# Mutating a nanobody against a Pseudoalteromonas DUF600 protein

The nanobody studied here covers a patch of a DUF600 family protein from Pseudoalteromonas: one face of a helix, the loop that follows it, and a neighbouring turn between two strands.

Target sequence: MREENRQVPQQLGQYLYQQIKEPWSEARLVLDYHDDNMPRCSAFYYDTSTPKQAHVIPVSDEISVLFLSLFENATANQEENWQKAIFSVQRSGQFSLNFETTENED

Starting nanobody: EVKLVESGGGLVQPGGSLRLSCAASGFPVSTYLMGWYRQTPGKQRDLVADIYPEGRTIYGDSVKGRFTISRDNTKNTVYLQMNSLKPEDTAVYYCAALNLRRLGQMYWGQGTQVTVSS

This is the structural model for those sequences.
């Protein structure tokens, strides 16, 4: 695995940890990569008391660029038309990256 | 080897105080995100307090203003000062450590029981 690919998920997780100033259980960074639209990056967290309610995290331009580059590198050789990426980090420090097609946007 | 050892738990009356200690070995406490969590039967562990490497702190809503997290880097120890204790604070308290430069695993102590009862 390239060192750059390992560092970007760590940087995304570190950003989310640094932005949240309250108790939380899970934080997410979401990239919407639509064919006809500019890519959009959003972030939110779930607090420990209302785990279904999302709270917005500001997303810096630097993080958006990093996440977009991660998405493009990870999907470059794939036939699927991936349109969404979800980076998730739990309070435990565990994190994951998942890609979705149009079916999950509704 | 990362190790965390809690001490200072016990039985205390409502309104009383306790000071928990977490002695860490295998890493400097000043370089990790250090925290206290608590767990009651049938529930998940809840964040009580965190202290970041740069010194920023986060407190759970139910303990804010009553509990204080601190650290002593020369003793490699993290503390939780618990004042104005309530029966609702009864729980097993865990020390936790996370390397923010290498996310993936949180380290836990064995826990220390705090019981607040009249």
């Amino acid at each position: 695995m390239r060192e750059e690919n390992r560092q970007v998920p760590q940087q995304l997780g570190q950003y989310l940890y640094q932005q949240i100033k309250e108790p939380w259980s899970e934080a997410r960074l979401v990239l919407d990569y639509h064919d006809d639209n500019m890519p959009r990056c959003s972030a939110f967290y779930y607090d420990t008391s209302t785990p279904k309610q999302a709270h917005v995290i500001p997303v810096s331009d630097e993080i958006s660029v990093l996440f977009l580059s991660l998405f493009e590198n990870a999907t470059a050789n794939q036939e699927e038309n991936w349109q969404k990426a979800i980076f998730s980090v739990q309070r435990s420090g565990q994190f994951s990256l998942n890609f979705e097609t149009t079916e999950n946007e509704d | 080897e990362v190790k965390l050892v809690e001490s200072g738990g016990g039985l205390v009356q409502p309104g009383g105080s306790l000071r928990l200690s977490c002695a860490a070995s295998g890493f400097p406490v000043s370089t990790y995100l250090m925290g206290w969590y608590r767990q009651t039967p049938g529930k998940q562990r809840d964040l009580v307090a965190d202290i970041y490497p740069e010194g920023r702190t986060i407190y759970g809503d139910s303990v804010k203003g009553r509990f204080t997290i601190s650290r002593d880097n020369t003793k490699n120890t993290v503390y939780l000062q618990m004042n104005s204790l309530k029966p609702e604070d009864t729980a097993v308290y865990y020390c936790a450590a996370l390397n923010l430069r290498r996310l993936g695993q949180m380290y836990w102590g064995q826990g220390t029981q705090v019981t607040v009862s009249s």

Residues are numbered sequentially along each chain, without an antibody numbering scheme. On the target, the helix presents Q10, G13, Q14, Y17 and Q18, the loop runs from I20 to P23, and the turn and strands supply R91 to F95. All structures and outcomes here are computed predictions, and none has been tested experimentally.

Each mutant is made from the best nanobody so far, called the template, and compared with it.

## Y52R

Would Y52R bind the target more weakly than the starting template, or more strongly?

More strongly, the prediction says. In CDR2, Y52 hydrogen-bonds to the backbone of target Y17, whereas the long, flexible arginine reaches that of target I20. CDR3 also gains contacts, with L98 meeting target S92 and the R101 backbone bonding to target Q14, so the benefit may be partly indirect. This mutant becomes the template.

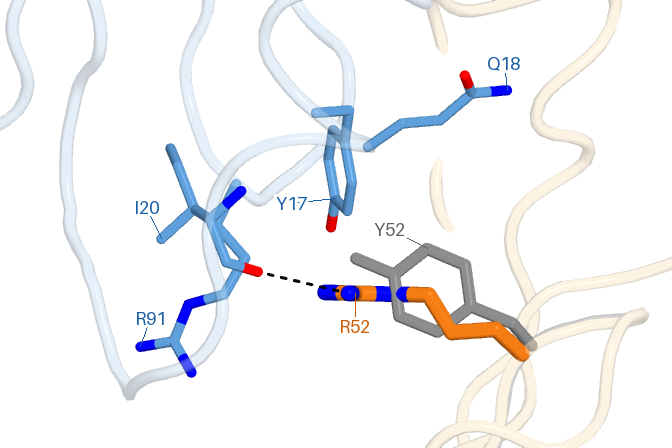
Y52R beside target Y17, Q18, I20 and R91, with the old side chain gray, the new one orange and target residues blue. Throughout, dashed lines are the polar contacts of just the one model drawn; some don't hold up in repeat predictions, and the text doesn't count them.

## I58W

Does I58W favour or disfavour binding?

It strongly disfavours predicted binding. I58 in CDR2 lies along target K21, E22 and P23. Tryptophan keeps only the proline contact, and framework L47 loses its own contact with that proline. The double ring is probably too bulky to follow the loop, and I58 stays.

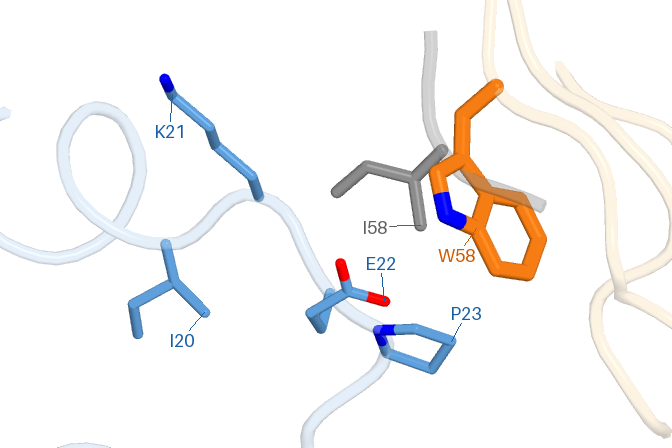
I58W beside target I20, K21, E22 and P23.

## R52I and R102Q

In which direction do R52I and R102Q together shift affinity?

Neither; computed affinity is about the same. I52 gives up the bond to target I20 and only grazes target Q18, while CDR3 position 102 remains peripheral. Binder E54 and R56 gain hydrogen bonds to the helix, perhaps offsetting CDR3 contacts lost with target Q14 and S92. Arginine at 52 thus seems replaceable in this setting, but the template is unchanged.

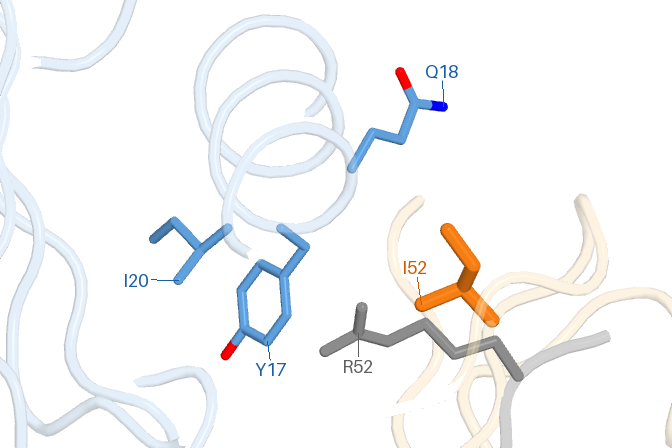
R52I beside target Y17, Q18 and I20.

## Q105D

Which word fits the Q105D mutant's binding, stronger or weaker?

Weaker, as modelled. Q105 in CDR3 merely brushes target S92, while aspartate hydrogen-bonds to target Q94. The contacts do not explain the loss, though drawing a charged group out of water can cost more than one bond repays. Q105 stays.

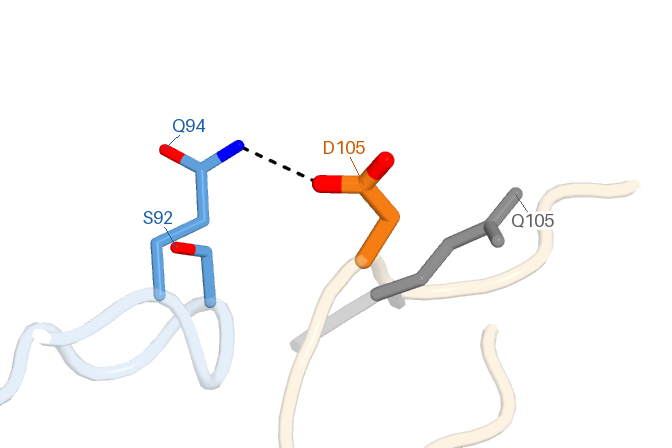
Q105D beside target S92 and Q94.

## L98S

Would L98S bind any differently from the template?

Yes, it is predicted to bind far more weakly. L98 in CDR3 rests against target Y17, S92 and G93, bridging helix and turn. With serine, the nanobody has no reliable placement. A small polar group presumably leaves that space unfilled, and the mutation is dropped.

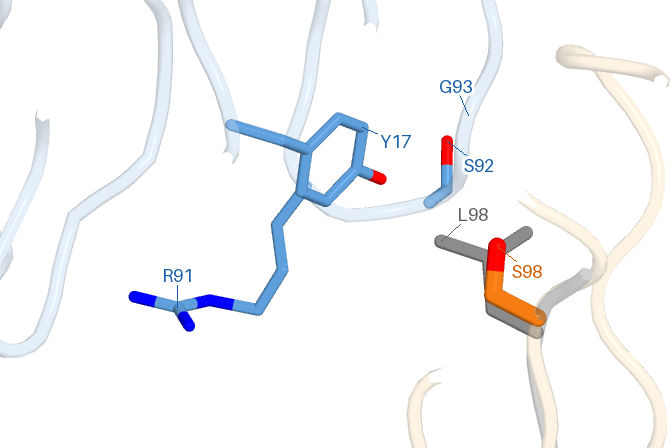
L98S beside target Y17, R91, S92 and G93.

## L98Y

Would L98Y bind more weakly than the template, or more strongly?

Much more weakly, by prediction. The leucine's fit against target Y17 and the turn gives way to an uncertain binding geometry. Tyrosine probably crowds the space that serine underfills, suggesting a need for a medium-sized nonpolar side chain. L98 stays.

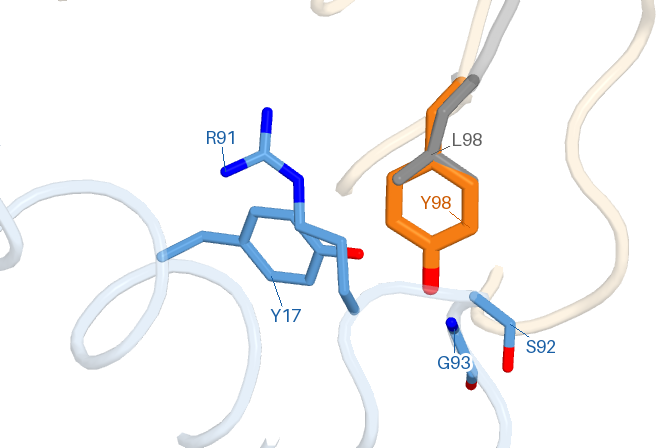
L98Y beside target Y17, R91, S92 and G93.

## L100Y and L103I

Does pairing L100Y with L103I favour or disfavour binding?

It heavily disfavours modelled binding. In CDR3, L100 leans on target Y17, and L103 nestles among target G13, Q14, G93 and F95. The mutant cannot be placed with confidence and is set aside. Either the larger, more polar tyrosine or isoleucine's branching near the backbone could be responsible.

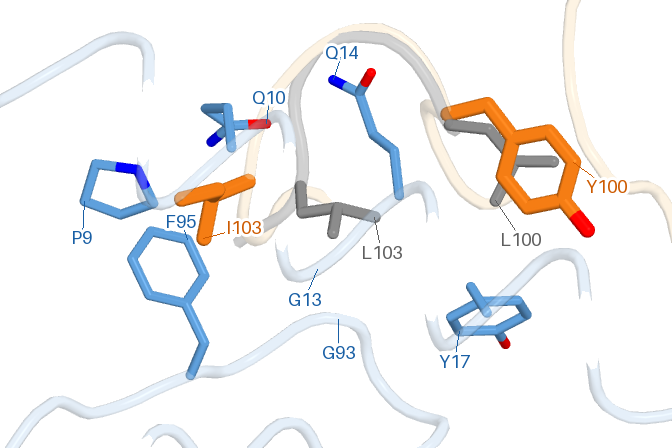
L100Y and L103I, overlaid on the template's pose, with target P9, Q10, G13, Q14, Y17, G93 and F95.

## L100N

Which way does L100N move affinity?

Downward; expected affinity drops steeply. L100 covers part of target Y17 and bonds through its backbone to target Q14, but asparagine yields no dependable complex. Since the two side chains are similar in size, polarity against the aromatic ring is the likely problem. L100 stays.

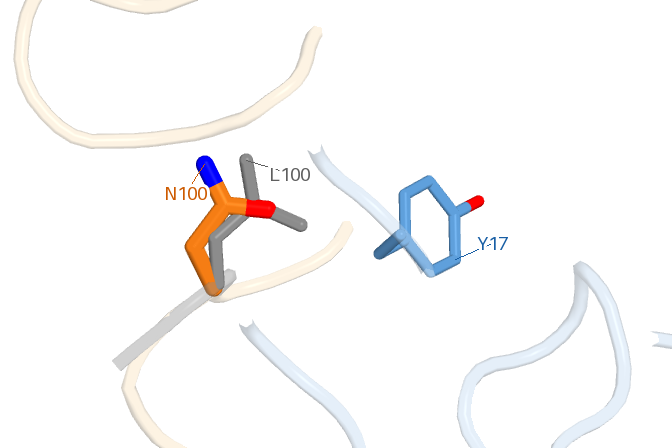
L100N, overlaid on the template's pose, with target Y17.

## M106L

Is the M106L mutant's binding stronger or weaker?

Far weaker in the prediction. M106 in CDR3 sits against target S92, and their backbones share a hydrogen bond. With leucine, no clear binding mode emerges. Although both are hydrophobic, branched leucine may not fit where slender methionine does. M106 stays.

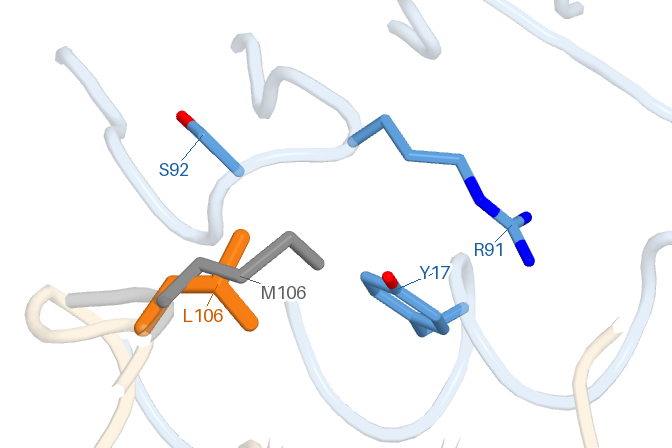
M106L beside target Y17, R91 and S92.

## L33F

Would L33F change how well the nanobody binds?

Yes, computed binding is much weaker. L33 in CDR1 contacts target Y17, and phenylalanine reaches target Q18 as well. However, binder L98 loses target S92, and binder L100 and R101 lose their backbone bonds to target Q14, although L100 now rests against it. The ring may nudge CDR3 out of position. L33 stays.

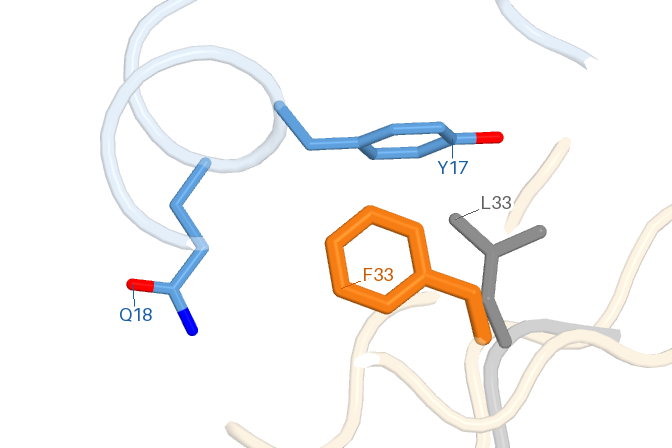
L33F beside target Y17 and Q18.

## L103S

Would L103S bind more weakly than the template, or more strongly?

Far more weakly, as predicted. L103 spans target G13 and Q14 on the helix and G93 and F95 on the strand, while its backbone bonds to target Q10. Serine leaves the nanobody's placement unresolved. Glycines leave room for a partner's side chain, and serine is probably too small and polar to fill it. L103 stays.

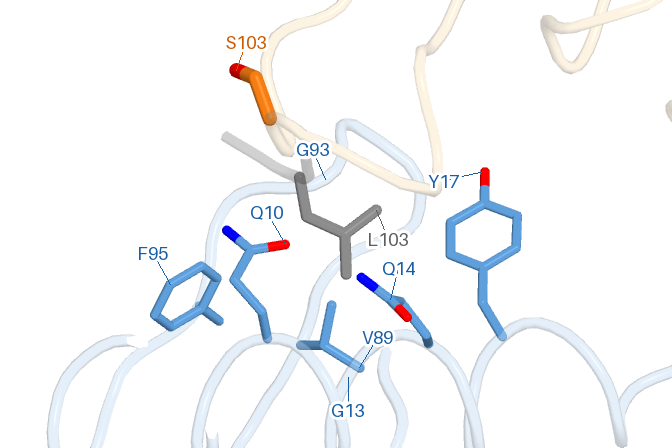
L103S, overlaid on the template's pose, with target Q10, G13, Q14, Y17, V89, G93 and F95.

## L98V and L100G

Do L98V and L100G together favour or disfavour binding?

They greatly disfavour predicted binding. Both leucines touch target Y17, and trimming them leaves no trustworthy arrangement. Valine has less reach, while glycine removes a side chain and may loosen CDR3. Their shares of the loss cannot be separated, and neither is kept.

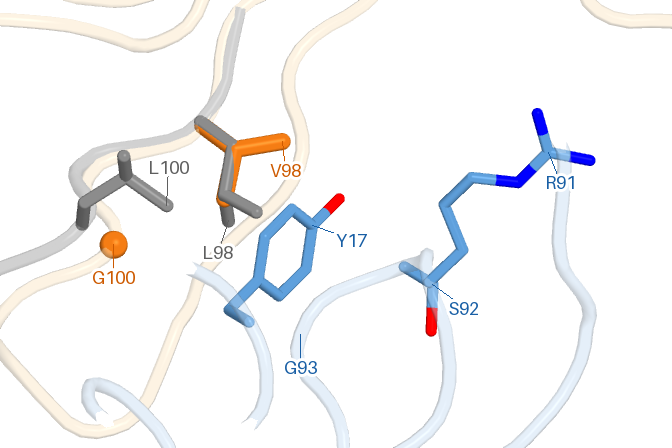
L98V and L100G, overlaid on the template's pose, with target Y17, R91, S92 and G93.

## I58E and M106N

In which direction do I58E and M106N shift affinity?

Downward, by a large computed margin. I58 lines the target loop and M106 meets target S92, but the mutant has no well-defined position. Putting charged or polar groups at these hydrophobic positions plausibly spoils the fit, though either mutation could dominate. Both are dropped.

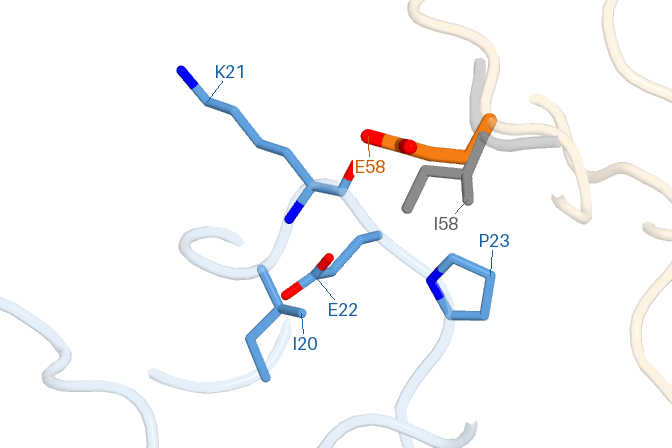
I58E, overlaid on the template's pose, with target I20, K21, E22 and P23.

## R56Y and L100F

Which describes binding with R56Y and L100F, stronger or weaker?

Stronger, as modelled. R56 in CDR2 bonds to the backbone of target Q18 but holds its positive charge near target K21. Tyrosine gives up the bond and lies against the lysine without repelling it. F100 keeps the leucine's contacts and adds target Q18. Binder R52 also gains contact with that glutamine and a bond to its backbone, while itself nearing target K21. This comparison alone cannot credit either mutation, and both enter the template.

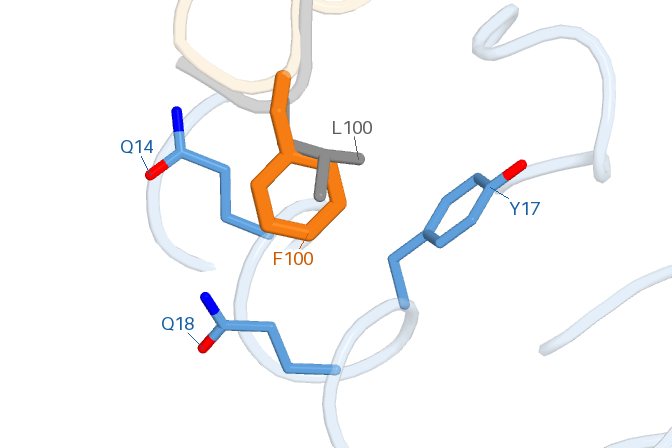
L100F beside target Q14, Y17 and Q18.

## D50S

Would D50S bind any differently from the template?

Yes, far more weakly in the prediction. D50 in CDR2 forms a salt bridge with target R91, and the serine mutant finds no convincing binding position. A neutral hydroxyl is presumably a poor substitute for a negative charge facing arginine. D50 stays.

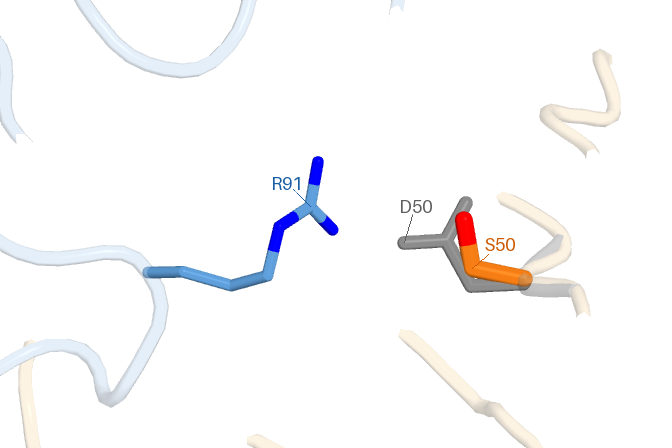
D50S, overlaid on the template's pose, with target R91.

## G104Q

Would G104Q bind more weakly than the template, or more strongly?

More weakly, by computation. G104 in CDR3 shares a backbone hydrogen bond with target G93. Glutamine loses it and only skims target S92, G93 and Q94. Glycine's flexibility and lack of a side chain probably let the backbones meet. G104 stays.

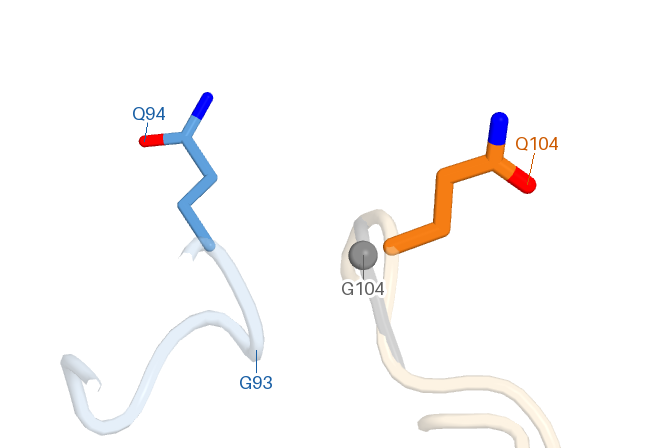
G104Q beside target G93 and Q94.

## D50T

Does D50T favour or disfavour binding?

It sharply disfavours expected binding. Threonine cannot make the salt bridge to target R91, and the complex becomes uncertain. Its extra methyl group offers no rescue over serine, supporting the inference that charge matters here. D50 stays.

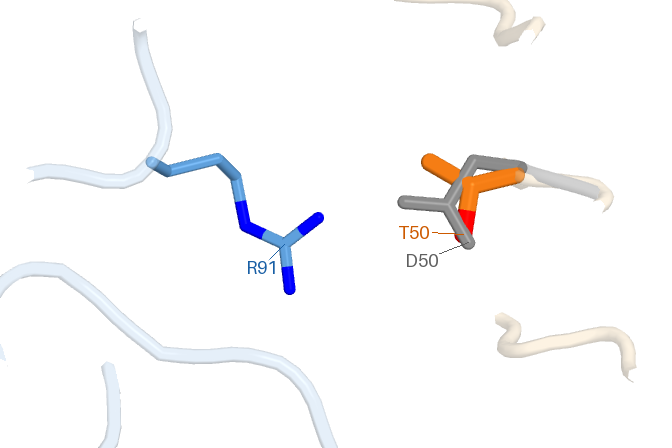
D50T, overlaid on the template's pose, with target R91.

## F100L and G104Q

Which way do F100L and G104Q together move affinity?

Downward; predicted affinity falls. L100 touches target Q14, Y17 and Q18 but lacks the backbone bond that F100 makes. Q104 rests on target F95 without bonding to target G93, and binder L103 loses contact with target Q14. The result resembles G104Q alone, which makes that mutation the likelier cause. The pair is dropped.

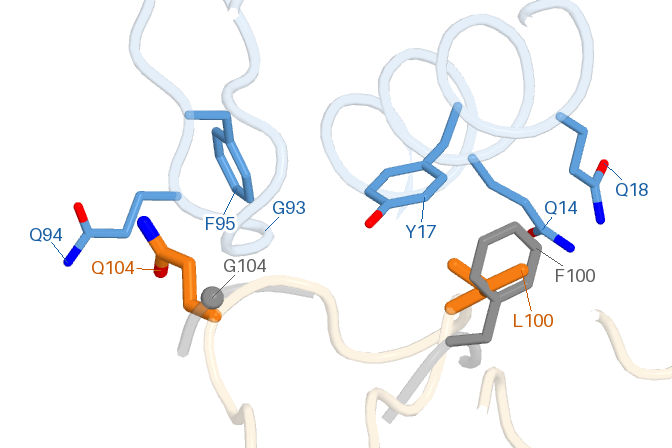
F100L and G104Q beside target Q14, Y17, Q18, G93, Q94 and F95.

## F100L

Is the F100L mutant's binding stronger or weaker?

Stronger, the prediction says. Leucine keeps target Y17 but loses target Q18 and the backbone bond to target Q14, and binder R52 no longer presses against target Q18. These losses do not explain the gain. The mutant becomes the template, and because it undoes L100F, it isolates R56Y as the helpful half of that earlier pair.

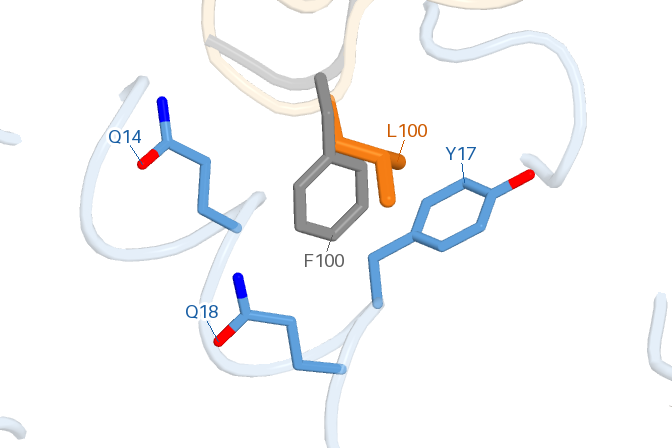
F100L beside target Q14, Y17 and Q18.

## The design with Y52R and R56Y

The best design overall carries Y52R and R56Y, both in CDR2. It is predicted to bind far better than the starting nanobody, with a confidently modelled interface.

Final sequence: EVKLVESGGGLVQPGGSLRLSCAASGFPVSTYLMGWYRQTPGKQRDLVADIRPEGYTIYGDSVKGRFTISRDNTKNTVYLQMNSLKPEDTAVYYCAALNLRRLGQMYWGQGTQVTVSS

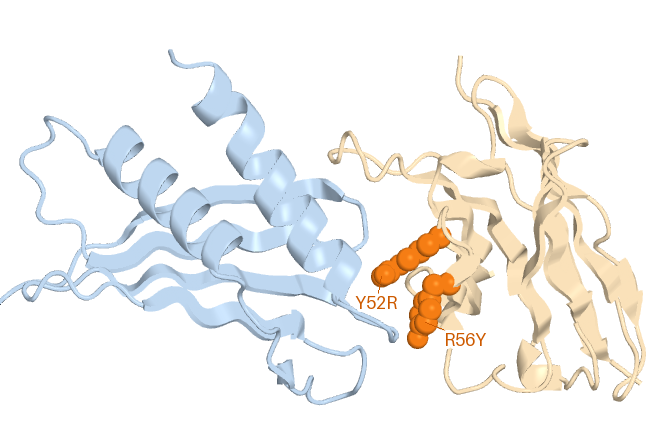
The whole final complex, with the target pale blue, the binder pale orange and the Y52R and R56Y side chains as orange spheres.

## What this target wants from a binder

The predictions favour closely fitted hydrophobic side chains: binder L33, L98 and L100 around target Y17, L103 between helix and strand, and I58 along the loop. They favour binder G104 and M106, whose backbones pair with target G93 and S92. They also favour aspartate at binder position 50, probably for its charge near target R91, although that salt bridge is not seen in the final model.

The predicted gains lie where the target helix meets its loop. Arginine at binder position 52 reaches the backbone of target Y17, Q18 and I20, though it may not be the only option, and a neutral tyrosine at 56 suits target K21.

The predictions argue against small or polar replacements for the CDR3 leucines, aromatic rings at binder positions 33, 58, 98 and 100, glutamine at 104, aspartate at 105 and leucine at 106. On this surface, an added contact is no guarantee of better predicted binding.